An aspartate in one of the target's loops is the landmark of this site: a serine, a tyrosine and an arginine from the antibody's VH gather around it, while VL lies against a neighbouring helix. The target is a DUF7572 domain-containing protein from an unclassified Rhodococcus, possibly just one domain of it, and the binder is an antibody Fv.

Target: MPTATLIEESMSWWQPGTNLYRLSKPLDGHEWIAISVPQNAYDSDATVHPSTAYGASVADHDGNGLVPLRRYPDLTHAETLLAIGYEVTDGTYS

Starting Fv: VH: EVKLLESGPGLVQPSQTLSLTCTVSGFSDPLSSASWVRQPPGKGLEWIAAIYRYGKTEYNSALKSRLSINRDTSKSQVFLKMNSLQTEDTAIYFCTRRDIKLSYTYWGPGTMVTVSS VL: DIQMTQSPPSLSASLGDKVTITCQASQDILMLLAWYQQKPGKAPRQLIRYASPLSLGTPSRFSGSGSGRDFSFSISNVASEDIASYYCLQSDNLYTFGAGTKLEIK

In silico complex, binder last:
Amino acid sequence: MPTATLIEESMSWWQPGTNLYRLSKPLDGHEWIAISVPQNAYDSDATVHPSTAYGASVADHDGNGLVPLRRYPDLTHAETLLAIGYEVTDGTYS
Amino acid sequence: EVKLLESGPGLVQPSQTLSLTCTVSGFSDPLSSASWVRQPPGKGLEWIAAIYRYGKTEYNSALKSRLSINRDTSKSQVFLKMNSLQTEDTAIYFCTRRDIKLSYTYWGPGTMVTVSS
Amino acid sequence: DIQMTQSPPSLSASLGDKVTITCQASQDILMLLAWYQQKPGKAPRQLIRYASPLSLGTPSRFSGSGSGRDFSFSISNVASEDIASYYCLQSDNLYTFGAGTKLEIK
Repeated sequence: MPTATLIEESMSWWQPGTNLYRLSKPLDGHEWIAISVPQNAYDSDATVHPSTAYGASVADHDGNGLVPLRRYPDLTHAETLLAIGYEVTDGTYS
Repeated sequence: EVKLLESGPGLVQPSQTLSLTCTVSGFSDPLSSASWVRQPPGKGLEWIAAIYRYGKTEYNSALKSRLSINRDTSKSQVFLKMNSLQTEDTAIYFCTRRDIKLSYTYWGPGTMVTVSS
Repeated sequence: DIQMTQSPPSLSASLGDKVTITCQASQDILMLLAWYQQKPGKAPRQLIRYASPLSLGTPSRFSGSGSGRDFSFSISNVASEDIASYYCLQSDNLYTFGAGTKLEIK
């Protein structure tokens, strides 16, 4: 099963609740993703965005950097990774 | 101990509006997501509606125009309204609540609704 | 909307058999598939979520696999308490149950 390694927790330049992951197998061509989970009533869904290794946003095929790759209501970070087919690993560097 | 209980009218006539209530006890998360699922006698399960932690709602596409899901978090209640009832709406109606900590969905025992003249 | 094709609609097994039920989604739903058991006269019970992880209290003789569009659910060492109907549920876009599989013990 492909793995997702937590690289950075709660990135301050993203909305609250956003973590950076490195994927052992790219998702839609992206090795790095940011997963945001709602922390309040402003954000309704867990979202998956493409990212760089440094947590910067990446534009999609149409040049739009704000469109999520995936969006799911009522999921945690771990559940979102399971939903997209990844096993979570501890944040140890390899 | 988590307990869910559906309540409703039992017997209703065609064209009337169905009102169902789901009450939960033993569950400390008042914002847990909830849903309604129905099962016509002898048939399979059909999802109807969901309401999520921060108030977003979703509905079965074929039924959406007749449905409304709401909740009262202070009373731990979730409500379903379905307008313009027909005999095909005869079913057992179940409520569900998700426990996010356990990654598990609890179901009530269901309540029978019969739509008949 | 996503359609779920569940097979077979019914099956009959002997005690101790291994049985397998399949669901096919009309589009890629990644791993967003759950399996439910409904015993006669009872509410459904979640057995498996996200295609393979066992839900709370699910015996290890139950298993799930698959991804994308094709999913399988198996019961090893079928027991009399496994007499039930089984349903898959997709949750990638809205929610759609499969039509169900009735398991009988012969």

Nothing here is measured: all structures are modelled, and each outcome comes from comparing predicted interfaces. Each round makes one replacement in the template, the best design so far. Binder residues carry VH or VL and are numbered sequentially along each chain; residues without a chain label are the target's.

## Round 1: VL Leu30

Problem: VL Leu30, in CDR-L1, rests against the target's Arg70 and Ile84. Suppose it were replaced by Glu. Would the Fv become a poorer binder?

Solution: No, a better one, by prediction. The glutamate forms a salt bridge with Arg70 and a hydrogen bond to Tyr72 while still touching Ile84. A carboxylate probably suits these charged and polar neighbours better than a hydrocarbon does. VL Glu30 joins the template.

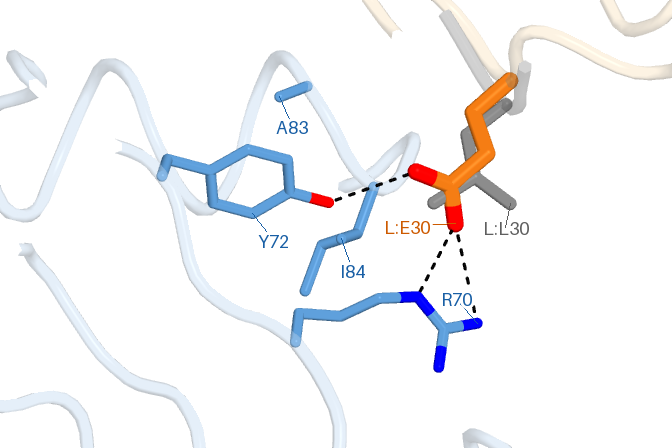
VL Leu30 to Glu beside Arg70, Tyr72, Ala83 and Ile84, with the old side chain gray, the new one orange and target residues blue. These views use one predicted model apiece and draw its polar contacts as dashes; some don't hold up in repeat predictions, and the text doesn't count them.

## Round 2: VH Lys56

Problem: VH Lys56, in CDR-H2, forms a salt bridge with Asp45. Is the VH Lys56 to Arg variant going to bind the target worse?

Solution: Yes, worse, according to the model. Arginine makes the same salt bridge, so the contacts do not explain the decline. The template keeps its lysine.

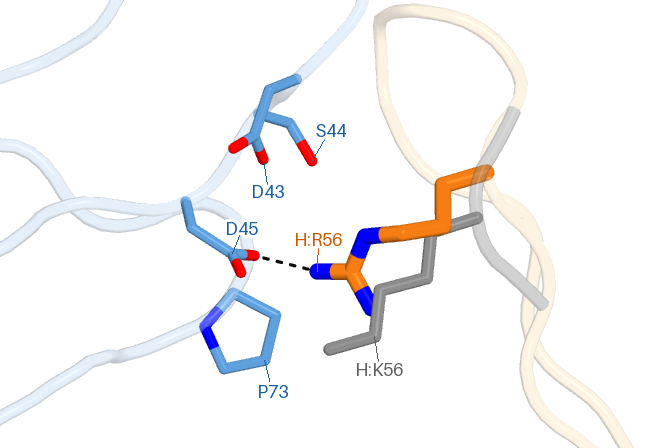
VH Lys56 to Arg, with Asp43, Ser44, Asp45 and Pro73.

## Round 3: VH Ser33

Problem: VH Ser33, in CDR-H1, hydrogen-bonds to Asp74, the landmark aspartate. After VH Ser33 to Asn, does the Fv bind more or less avidly?

Solution: Less avidly, the prediction suggests. Asparagine only grazes Asp74, and VH Tyr52 also loses its contact with that residue. The longer side chain may be unable to place a hydrogen-bond donor where the short hydroxyl does. Serine stays.

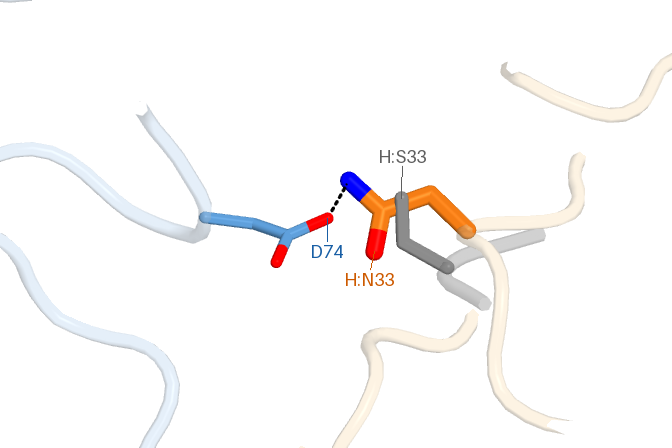
VH Ser33 to Asn, next to Asp74.

## Round 4: VL Leu32

Problem: VL Leu32, in CDR-L1, lies against Tyr72 and Ala83. Suppose it were Ala. Would binding be poorer?

Solution: Yes, the model expects so. Alanine no longer reaches Tyr72 and only brushes Ala83, although VL Met31 gains a contact with Met1. A methyl group is probably too small to fill the nonpolar space that leucine occupies. The template is unchanged.

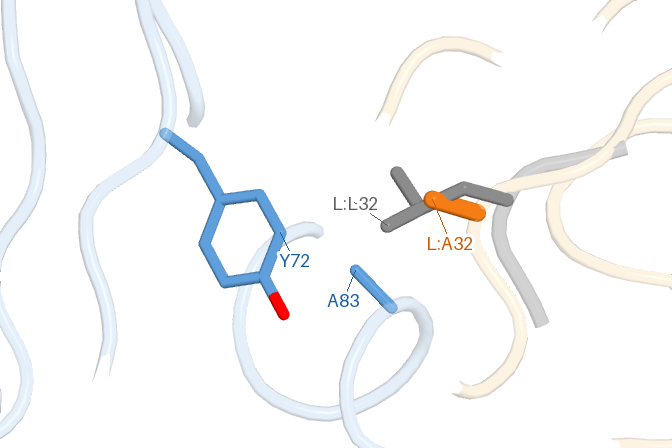
VL Leu32 to Ala, with Tyr72 and Ala83.

## Round 5: VL Pro53

Problem: VL Pro53, in CDR-L2, makes glancing contact with Leu82 of the target's helix. Is the VL Pro53 to Phe variant going to bind worse?

Solution: Yes, far worse, in the prediction. The model cannot place this Fv on the target with confidence, so there are no new contacts to interpret, and the light touch of the proline does not explain so large a drop. Proline is retained.

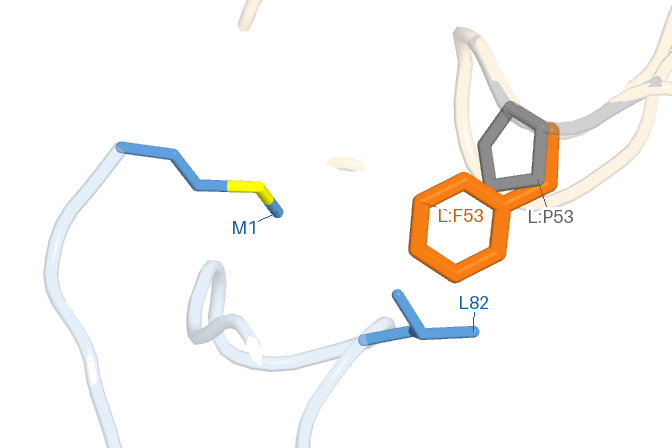
VL Pro53 to Phe, laid onto the template's pose, near Met1 and Leu82.

## Round 6: VH Arg98

Problem: VH Arg98, in CDR-H3, forms salt bridges with Asp74 and Glu79 and hydrogen-bonds to the Asp74 backbone. After VH Arg98 to Lys, is binding more or less avid?

Solution: More avid, the model predicts. Lysine keeps all of these interactions. Its compact charged tip might fit more easily between the carboxylates, but the contacts themselves show no reason for the gain. VH Lys98 is carried forward.

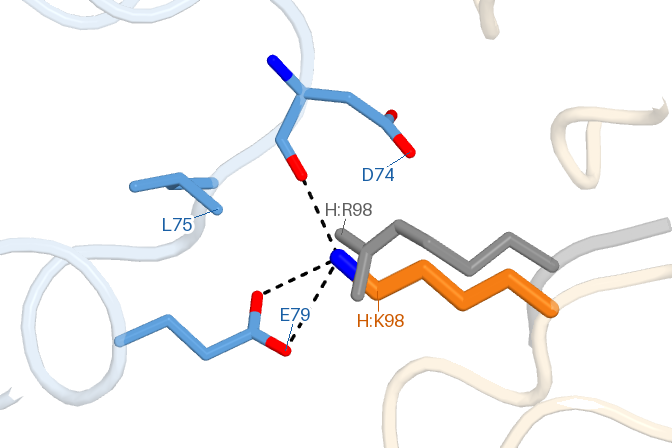
VH Arg98 to Lys, with Asp74, Leu75 and Glu79.

## Round 7: VL Tyr50

Problem: VL Tyr50, in CDR-L2, lies across the helix residues Glu79, Leu82 and Ala83, and in the current template it also hydrogen-bonds to Glu79. Suppose Glu stood in its place. Would the Fv be a poorer binder?

Solution: Yes, a much poorer one, as modelled. The new carboxylate sits close to that of Glu79, and of the old packing only the contact with Leu82 remains. VL Pro53 settles against Leu82, but VH Tyr54 loses its packing against Pro38, as does VL Glu30 against Arg70. Charge repulsion probably compounds the loss of the ring. Tyrosine stays.

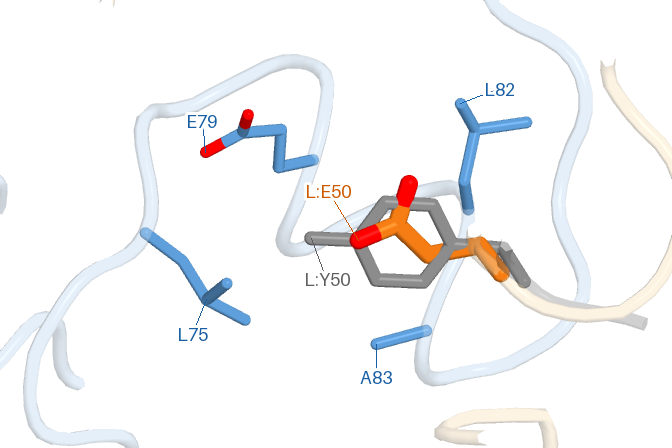
VL Tyr50 to Glu, with Leu75, Glu79, Leu82 and Ala83.

## Round 8: VH Tyr54

Problem: VH Tyr54, in CDR-H2, spreads over a target loop, touching Pro38, Gln39, Asn40, Ala41 and Ser44. Is the VH Tyr54 to Asp variant going to bind worse?

Solution: Yes, the prediction is far worse, and no reliable binding arrangement emerges. Aspartate removes a broad ring and brings negative charge toward a loop that already holds Asp43 and Asp45; either change could be responsible. The replacement is dropped.

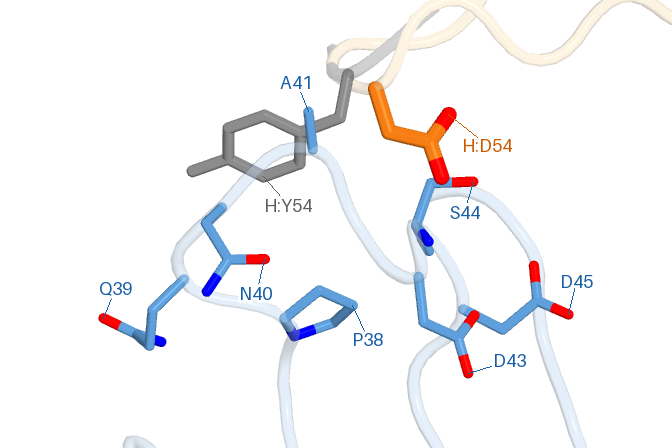
VH Tyr54 to Asp, laid onto the template's pose, beside Pro38 to Ala41 and Asp43 to Asp45.

## Round 9: VL Tyr50

Problem: VL Tyr50 covers Glu79, Leu82 and Ala83, with a hydrogen bond to Glu79. After VL Tyr50 to Leu, does the Fv bind more or less avidly?

Solution: Much less avidly, the model indicates. Leucine touches Glu79 and Leu82 but misses Ala83, and the Fv shifts on the target. VH Lys56 trades its Asp45 salt bridge for contact with Asp43 and a hydrogen bond to Ser44, VH Tyr52 moves from Pro73 to Ser44, and VH Tyr54 leaves Ala41. Hydrophobicity alone seems insufficient; a flat ring may help set the position of the whole Fv. The template stands.

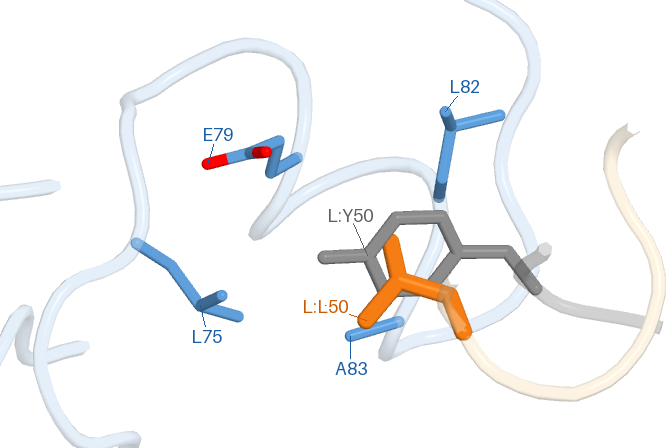
VL Tyr50 to Leu, with Leu75, Glu79, Leu82 and Ala83.

## Round 10: VH Pro30

Problem: VH Pro30, in CDR-H1, has no lasting contact with the target. Suppose it were Thr. Would the Fv become a poorer binder?

Solution: No, it is predicted to be about as good as before. Threonine makes no consistent contact either, which probably explains the indifference. The template keeps proline.

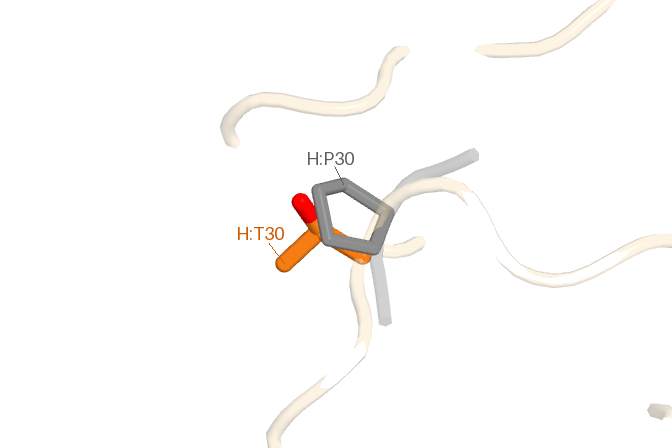
VH Pro30 to Thr, with no target residue close enough to be drawn.

## Round 11: VL Tyr50

Problem: VL Tyr50 offers its ring to Glu79, Leu82 and Ala83 and its hydroxyl to Glu79. Is the VL Tyr50 to Ser variant going to bind worse?

Solution: Yes, far worse by prediction, with no trustworthy placement on the target. Serine has a hydroxyl, but is presumably too short to reach Glu79 or cover the helix. It is not adopted.

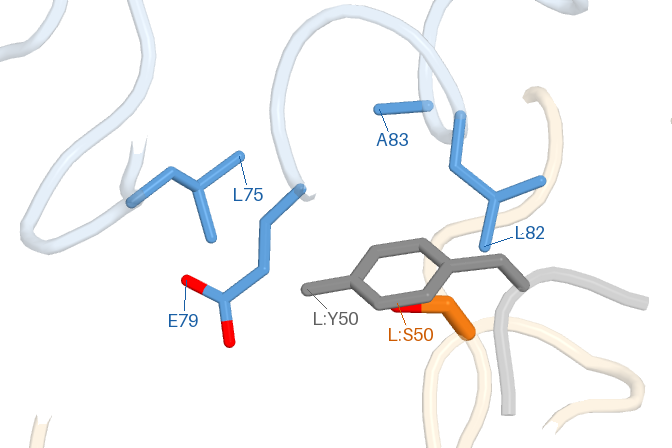
VL Tyr50 to Ser, with Leu75, Glu79, Leu82 and Ala83.

## Round 12: VL Tyr50

Problem: VL Tyr50 still hydrogen-bonds to Glu79 and rests on Glu79, Leu82 and Ala83. After VL Tyr50 to Phe, is binding more or less avid?

Solution: More avid, it seems from the model. The hydrogen bond goes, but phenylalanine keeps the helix contacts and adds Leu75, while VL Pro53 now nestles against Leu82. Taken with the Glu, Leu and Ser variants, this suggests that the aromatic ring is what matters and that this largely nonpolar patch is better served without the hydroxyl. VL Phe50 enters the template.

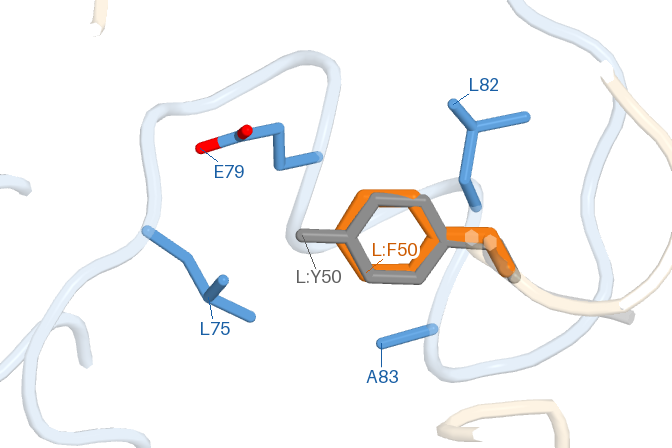
VL Tyr50 to Phe, with Leu75, Glu79, Leu82 and Ala83.

## Round 13: VH Ile100

Problem: VH Ile100, in CDR-H3, leans on Thr76. Suppose Arg replaced it. Would the Fv be a poorer binder?

Solution: No, about as good, the model predicts. Arginine also lies against Thr76, plausibly through its hydrocarbon stem, but makes no salt bridge of its own, and VH Lys98 loses its bridge to Asp74. Isoleucine remains.

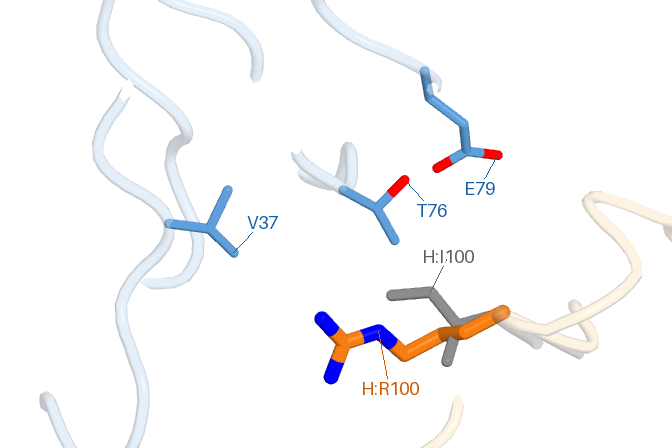
VH Ile100 to Arg, with Val37, Thr76 and Glu79.

## Round 14: VL Pro53

Problem: VL Pro53 now sits against Leu82. Is the VL Pro53 to His variant going to bind worse?

Solution: No, about equally, as computed. Histidine keeps the Leu82 contact and hydrogen-bonds to Glu87, while VH Tyr54 gains packing against Gln39 and a hydrogen bond to its backbone. These additions bring no clear benefit, perhaps because exposed polar groups are equally well satisfied by water. The template is unchanged.

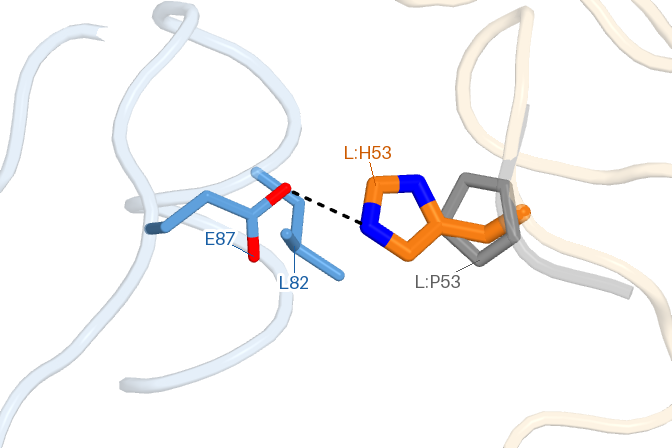
VL Pro53 to His, with Leu82 and Glu87.

## Round 15: VL Pro53

Problem: The template's VL Pro53 touches only Leu82. After VL Pro53 to Ile, does the Fv bind more or less avidly?

Solution: Apparently neither; predicted binding looks unchanged. Isoleucine takes over the Leu82 contact, and VH Tyr54 picks up Gln39. Since both His and Ile are tolerated, neither bulk alone nor the loss of proline readily explains the Phe result, which also arose in an earlier template. Proline stays.

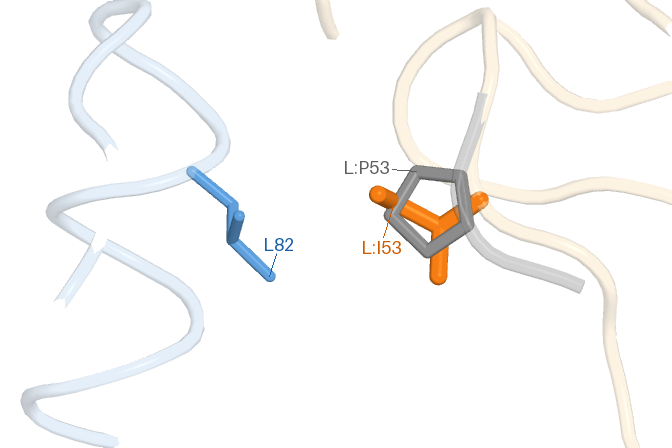
VL Pro53 to Ile, beside Leu82.

## Round 16: VH Glu58

Problem: VH Glu58, in CDR-H2, just skims Pro73. Suppose it were Tyr. Would the Fv become a poorer binder?

Solution: No, about as good as before, by prediction. Tyrosine only brushes Asp45 and Pro73, and VH Lys56 loses its salt bridge with Asp45. The position seems too peripheral for this ring to add much, and glutamate is kept.

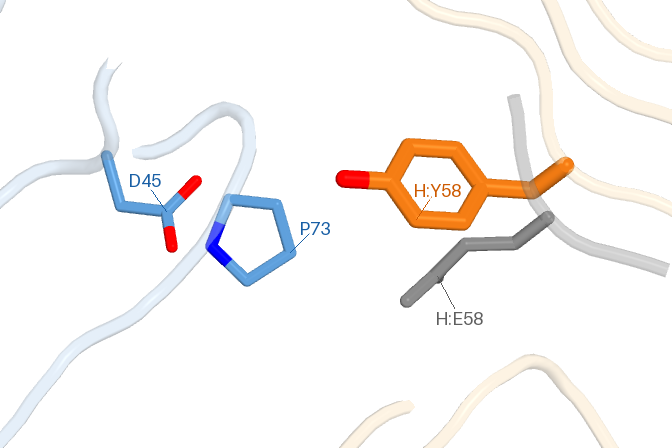
VH Glu58 to Tyr, with Asp45 and Pro73.

## The resulting Fv

The best design combines VL Leu30 to Glu, VH Arg98 to Lys and VL Tyr50 to Phe. It is predicted to bind far better than the starting Fv, though confidence in its modelled interface is only moderate.

Final Fv: VH: EVKLLESGPGLVQPSQTLSLTCTVSGFSDPLSSASWVRQPPGKGLEWIAAIYRYGKTEYNSALKSRLSINRDTSKSQVFLKMNSLQTEDTAIYFCTRKDIKLSYTYWGPGTMVTVSS VL: DIQMTQSPPSLSASLGDKVTITCQASQDIEMLLAWYQQKPGKAPRQLIRFASPLSLGTPSRFSGSGSGRDFSFSISNVASEDIASYYCLQSDNLYTFGAGTKLEIK

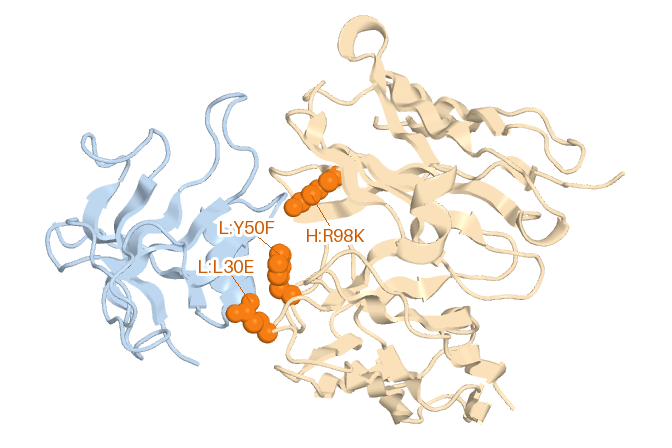
The whole final complex, with the target pale blue, the Fv pale orange and the side chains that differ from the start as orange spheres.

## What this target wants

On the patch formed by Leu75, Glu79, Leu82 and Ala83, the predictions favor an aromatic ring at VL position 50, with Phe ahead of Tyr. Nearby, they favor VL Leu32 against Tyr72 and Ala83, and VL Glu30 paired with Arg70 and Tyr72. Around Asp74 and Glu79, they favor the small hydroxyl of VH Ser33 and a lysine at VH position 98. On the loop from Pro38 to Asp45, they favor keeping the ring of VH Tyr54 and the charge of VH Lys56. VH Tyr52, VH Ser103 and VL Met31 also contact the target, but their importance is untested.

The predictions argue against acidic, small or aliphatic replacements for the ring at VL position 50, and against VH Asp54, VH Asn33, VL Ala32 and VL Phe53. They also prefer Lys to Arg at both VH positions 56 and 98, even though the salt bridges look alike. The replacements tried at VH positions 30, 58 and 100, and His or Ile at VL position 53, bring no clear predicted gain.